Scientist: The target is a DUF3237 domain-containing protein from Roseburia: MEVLKLYIHVNGCEKVESECATVQMISFDGRCDGDYFRGEILPGGVDTQIYYKDQPSKLSARYLVQGIDHTGRGCRIFIENNGIMYDGETITRPVIYTDSIALKWMETASMHGTLTVVEGQPVITIYTDKNKNSGKGGKGSAT

The starting nanobody, numbered sequentially along its chain, is: EVQLVESGGGVVQPGGSLRLSCVASRIDYDLPYMAWYRQTPGNQRDWLATILFNGGTFYADSVKGRFTVSRDNAKNTVYLQMNSLRPEDTALYYCRDEIREYWGQGTLVTVSS

Predicted complex (target, then binder):
């Protein structure tokens, strides 16, 4: 189930190359929409990508969004989207913290993220996993 | 100042193929997020394809299955392979650095009998 959609505006890239790896730090801003939350990506979001020569490459994007949850209350959401890049594919697992009472369930929910490009704009979509085998709460609705 | 240089445009019959190239004017210029766009007279530029540094690719529905974007990091070059060309593919084709928002000058593709 889709819970967050992030429309990304990349605004910088710094790189270092070592013998072992290439590291890129990609800065961005943007906006977040969805049924649960609507808001803006605050300044300071960075996607750190590490491309190894002999193993799958990894990324970690850390950012804050600020906006309004689906109950109409202002809040912030921290997202650390961690993943592995292999053979042109990217698989991510977000870590989420928030001051929203209504969205607190996102802190413990099993989730994954995907990347696509729509009209030239990168779009990150975060989903709850459908798997119930973990023994955690249900579909991620908190009531 | 950096400029992106497209090449490989030309005249081709319907069903034909072309390969476009995009290279930066400076050797120390990397190509982290690159995209291809096209424009017909009187219209906005339409996004066609994007390639990421890791080789991940994304396509507009209008060209999916016919166009392939690729990159050669050793040559600092991005390519657009265009197959099964149609008259509606006639346009000026641009590459773009999506981080720095630089455009190339464009290369003309004409698909006609």
């Amino acid at each position: 189930m889709e819970v967050l959609k992030l429309y990304i505006h990349v605004n910088g890239c710094e790189k270092v190359e070592s013998e072992c790896a290439t590291v890129q730090m990609i800065s961005f801003d943007g906006r977040c929409d969805g049924d649960y939350f609507r808001g803006e990506i605050l300044p300071g979001g960075v996607d750190t990508q590490i491309y190894y020569k002999d193993q799958p490459s990894k990324l970690s994007a850390r950012y804050l969004v600020q906006g309004i949850d689906h109950t109409g209350r202002g809040c912030r959401i921290f997202i650390e989207n961690n993943g592995i890049m292999y053979d042109g594919e990217t698989i991510t697992r977000p870590v989420i913290y928030t001051d929203s009472i209504a969205l607190k369930w996102m802190e413990t929910a099993s989730m994954h993220g995907t990347l696509t490009v729509v009209e030239g704009q990168p779009v990150i979509t975060i989903y709850t996993d459908k798997n119930k085998n973990s023994g955690k709460g249900g579909k991620g609705s908190a009531t | 100042e950096v400029q992106l240089v497209e090449s490989g445009g030309g005249v081709v019959q319907p069903g034909g193929s072309l390969r476009l190239s995009c290279v930066a004017s400076r050797i120390d210029y990397d190509l982290p997020y690159m995209a291809w766009y096209r424009q017909t007279p009187g219209n906005q530029r339409d996004w066609l394809a994007t390639i990421l540094f890791n080789g991940g690719t994304f396509y507009a529905d209008s060209v999916k299955g016919r166009f392939t974007v690729s990159r050669d990091n050793a040559k600092n070059t991005v390519y657009l392979q265009m197959n099964s060309l149609r008259p509606e593919d006639t346009a000026l084709y641009y590459c773009r650095d999506e981080i720095r928002e630089y455009w190339g000058q464009g290369t003309l593709v004409t698909v006609s009998s």

Colleague: All the structures and binding outcomes here come from computation, not measurement.

Scientist: The first variant pairs D30E in CDR1 with L52F in CDR2. D30 forms a salt bridge with the target's K15, and L52 grazes the target's L115. What happens?

Colleague: It ranks higher and becomes the running best. E30 keeps the salt bridge, though near the target's like-charged E17, while F52 lies against L115 and V117. The ring plausibly covers that hydrophobic patch better, but neither edit can be credited separately.

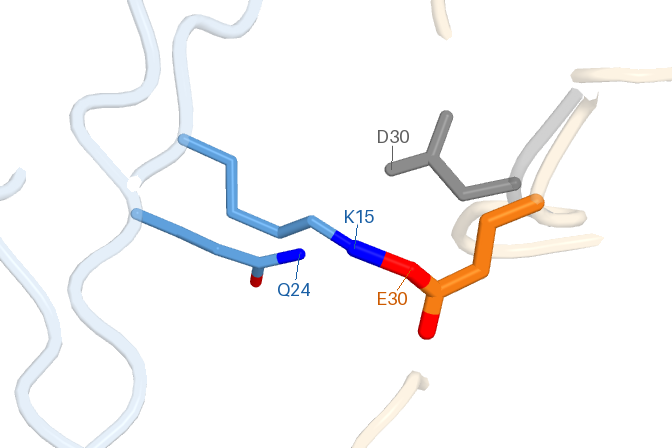
Binder edit D30E near target K15 and Q24, with the old side chain gray, the new one orange and target residues blue. In every panel, a dashed line is a polar contact in that particular model; a bond that most other predictions lack is treated as absent in the text.

Scientist: What about N54L with I99W? N54 touches the target's Y51 and hydrogen-bonds to its T90, while I99, in CDR3, rests on its V10 and G12.

Colleague: Predicted binding is weaker. L54 contacts Y51 and M85 but loses the hydrogen bond, and W99 covers V10, G12 and C13. The lost bond or tryptophan's bulk could be responsible.

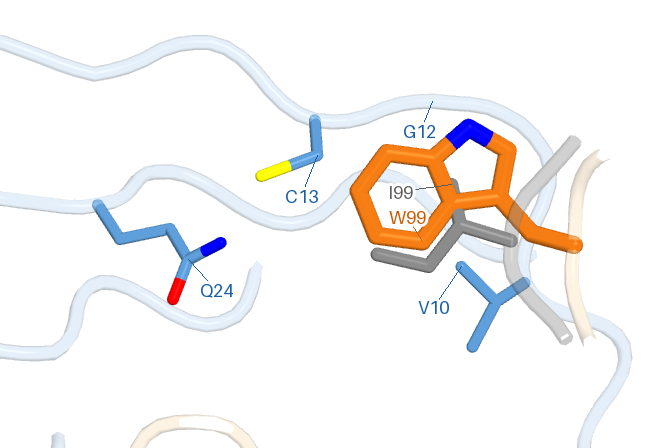
I99W with target V10, G12, C13 and Q24.

Scientist: F58, in CDR2, lies along the target's strand at L115, T116 and V117. How does F58M fare?

Colleague: It ranks far lower, with no reliable placement on the target. Methionine is hydrophobic too, so the strand may need a flat, rigid ring against it.

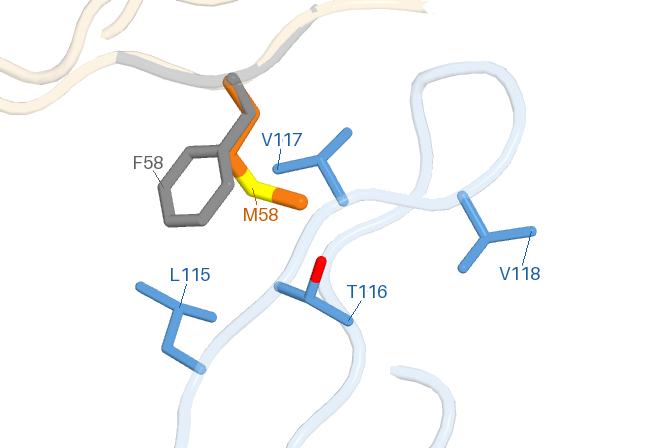
F58M laid onto the earlier design's pose, with target L115, T116, V117 and V118.

Scientist: And G55L, where the CDR2 glycine only brushes the target's G88?

Colleague: The ranking is essentially unchanged, so G55 stays. Leucine also just skims G88, apparently finding little surface to bury.

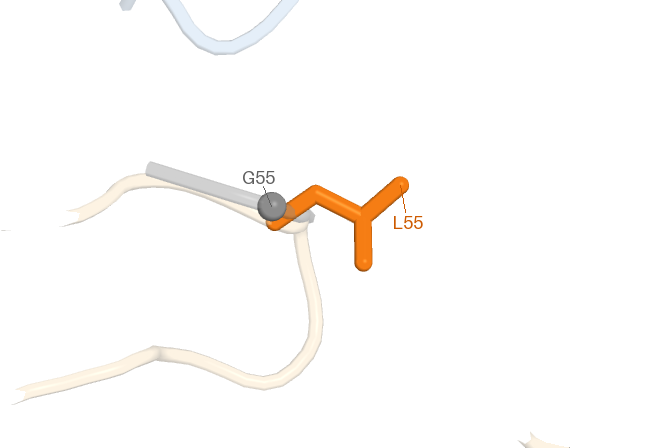
G55L, with no target residue close enough to draw.

Scientist: What does F58H do to the ring's contact with the target's L115 to V117?

Colleague: It is predicted to destabilize the complex greatly, and no dependable pose emerges. Histidine is flat but smaller and more polar, so a ring alone seems insufficient.

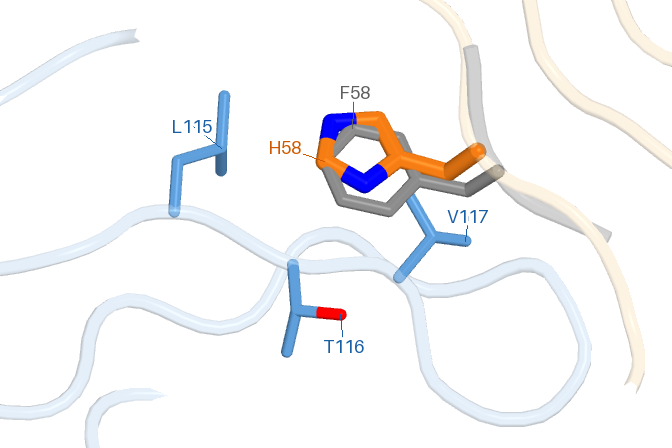
F58H with target L115, T116 and V117.

Scientist: Suppose I99F replaces the isoleucine over the target's V10 and G12.

Colleague: That ranks far worse, leaving the binding position uncertain. Glycine exposes the target's backbone there, and a compact, branched side chain may fit that surface better than a broad ring.

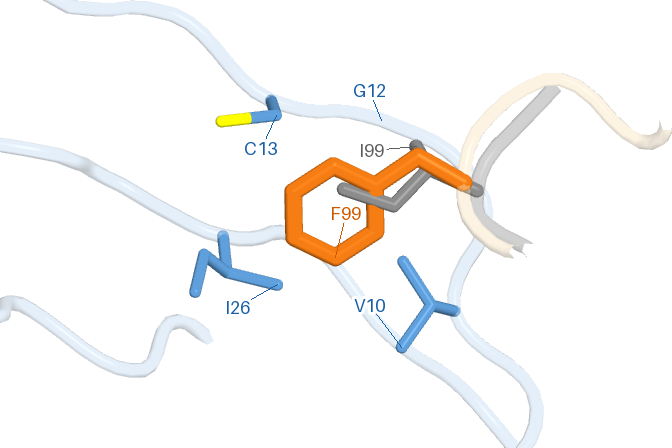
I99F with target V10, G12, C13 and I26.

Scientist: How about I99H, at the same V10 and G12 contact?

Colleague: It is expected to hurt. H99 touches the target's V10 and C13 but gives up G12, suggesting a poorer fit, and its polarity may suit valine less well.

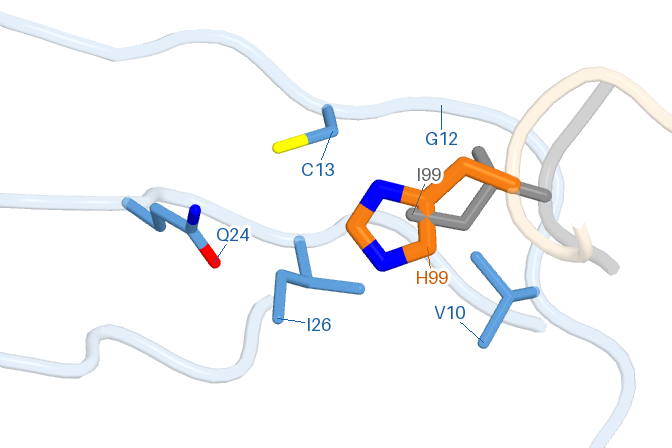
I99H with target V10, G12, C13, Q24 and I26.

Scientist: And I99R, putting a long, charged side chain on that patch?

Colleague: Predicted binding is much weaker, without a trustworthy pose. Burying a charge against a largely nonpolar surface is probably costly.

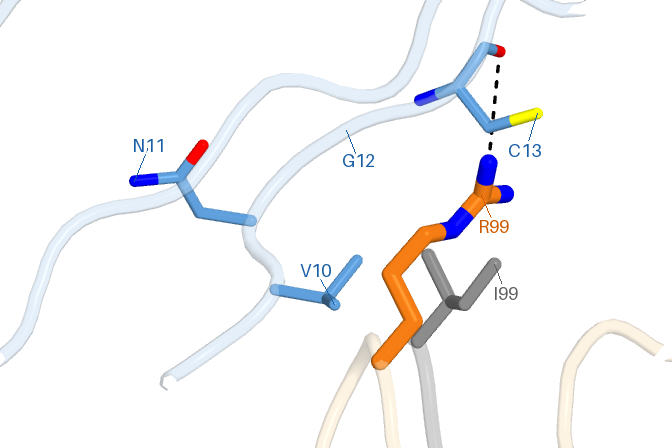
I99R with target V10, N11, G12 and C13.

Scientist: T50, in CDR2, sits against the target's V117. What comes of T50D?

Colleague: The variant ranks far lower and has no convincing docked position. Threonine offers valine a methyl group, whereas aspartate brings a charge that likely prefers water.

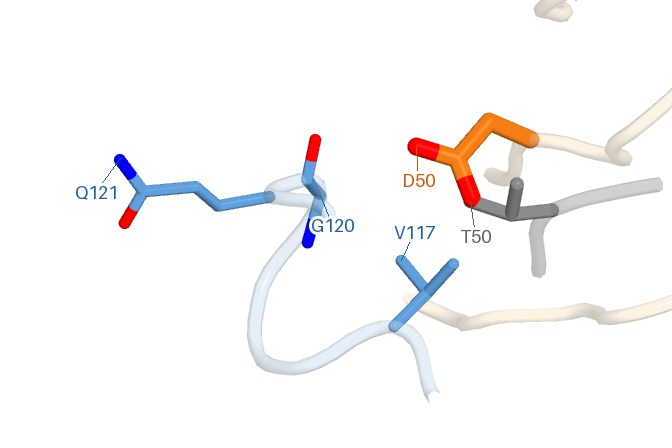
T50D with target V117, G120 and Q121.

Scientist: N54 touches the target's Y51 and hydrogen-bonds to T90. What does N54E do?

Colleague: It ranks about level, so the running best stands. The pose shifts, and E54 retains only a glancing contact with Y51. The T90 bond may be dispensable, though the shift complicates that reading.

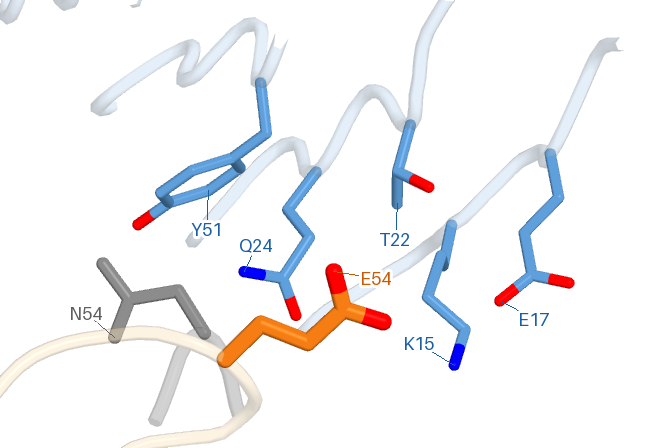
N54E, with the old binder laid onto the new pose and target K15, E17, T22, Q24 and Y51.

Scientist: And N54F, starting from those same Y51 and T90 contacts?

Colleague: This is predicted to stabilize the complex and is carried forward. F54 nestles among the target's Y51, M85, G88, E89, T90 and L115. Filling that partly hydrophobic hollow probably outweighs losing the hydrogen bond.

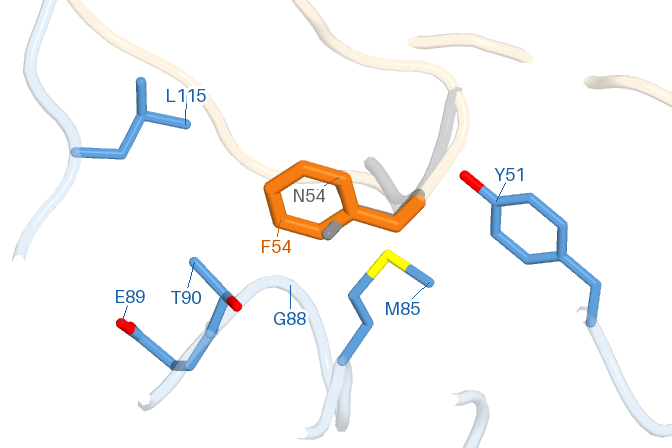
N54F with target Y51, M85, G88, E89, T90 and L115.

Scientist: What about F52I together with I99N? F52 now covers the target's L115, V117 and P122, and I99 still meets V10 and G12.

Colleague: The pair ranks far worse, and the nanobody's placement is unresolved. Both edits reduce nonpolar surface, but this variant cannot apportion the damage.

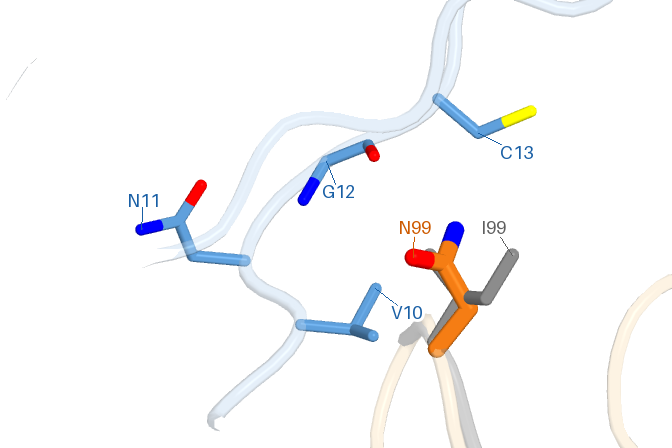
I99N, with the variant laid onto the earlier design's pose and target V10, N11, G12 and C13.

Scientist: Y33, in CDR1, leans on the target's V10 and P122. How does Y33H do?

Colleague: It is expected to hurt badly. H33 hardly reaches V10 and leaves P122, while the binder's F54 loses the target's G88, T90 and L115. Tyrosine's larger ring may help seat the whole interface.

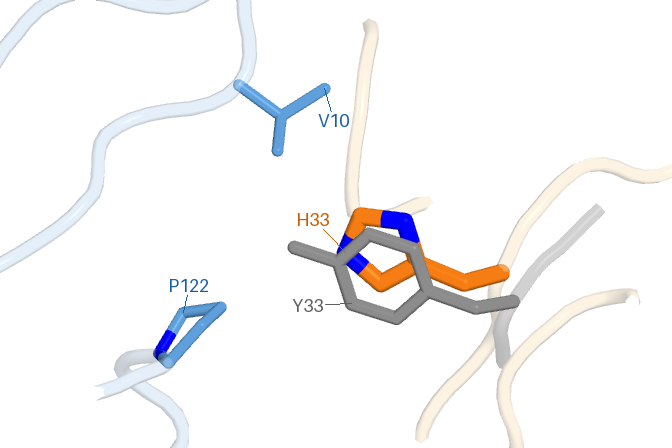
Y33H with target V10 and P122.

Scientist: And F52I alone, replacing the ring over the target's L115, V117 and P122?

Colleague: Predicted binding is far weaker. I52 holds no consistent contact, and the pose moves. The binder's F53 loses the target's Y51, and F54 loses G88 and T90. The ring's reach seems to anchor CDR2. This edit could explain the earlier pair's result by itself, leaving I99N's effect unknown.

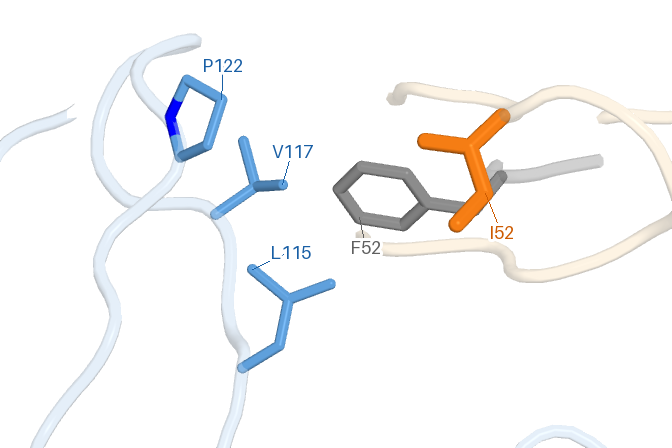
F52I with target L115, V117 and P122.

Scientist: F58Y adds a hydroxyl to the ring along the target's L115, T116 and V117. What follows?

Colleague: It ranks far lower. Y58 keeps those contacts and even hydrogen-bonds to L115's backbone, but the binder's F54 loses G88, T90 and L115. Accommodating the hydroxyl may pull CDR2 away from its best fit.

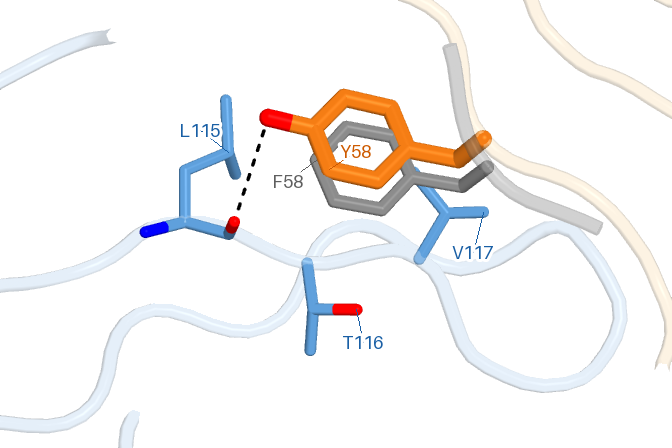
F58Y with target L115, T116 and V117.

Scientist: P32, in CDR1, has no persistent contact with the target. What about P32N?

Colleague: It ranks better and becomes the running best. N32 hydrogen-bonds to the target's Q24, probably adding a polar link without sacrificing any packing. Removing proline may also relax the loop.

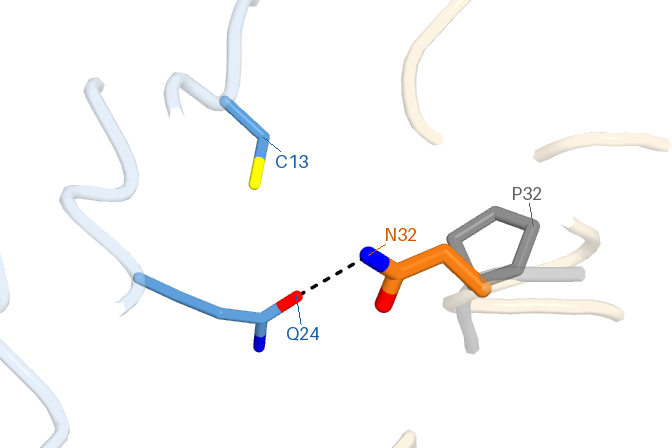
P32N with target C13 and Q24.

Scientist: Which design comes out best overall?

Colleague: The one carrying D30E, P32N, L52F and N54F. It ranks far higher than the start, with a confidently predicted interface: EVQLVESGGGVVQPGGSLRLSCVASRIDYELNYMAWYRQTPGNQRDWLATIFFFGGTFYADSVKGRFTVSRDNAKNTVYLQMNSLRPEDTALYYCRDEIREYWGQGTLVTVSS

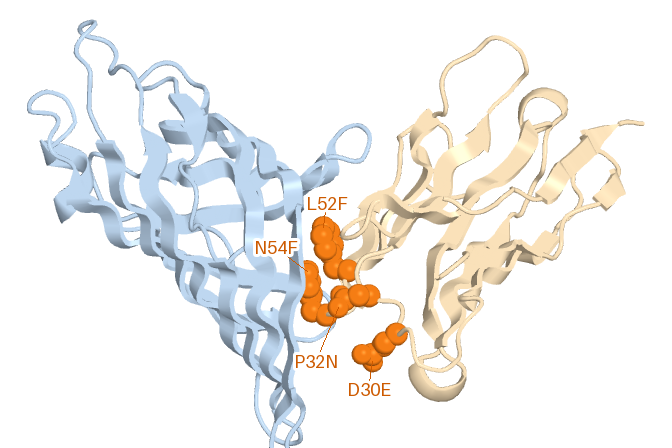
The final complex, with the target pale blue, the binder pale orange and side chains that differ from the start as orange spheres.

Scientist: So what does this target want from a binder?

Colleague: The predictions favor close nonpolar packing on its strands. Binder F52 and F58 cover the target's L115 to V117, with T50 against V117, and F54 fills the hollow by Y51 and M85. Around the target's V10, they favor tyrosine at binder position 33 and a compact isoleucine at 99.

The polar links pair binder E30, N32 and E101 with target K15, Q24 and H9, respectively. Binder W47 meets the target's V117, E119 and G120, and F53 meets Q24 and Y51, but no variant edits W47, F53 or E101.

The predictions argue against charge at binder positions 50 and 99, rings at 99, smaller side chains at 33 and 52, and even close substitutes for F58. A new hydrogen bond appears worthwhile only when the surrounding packing survives.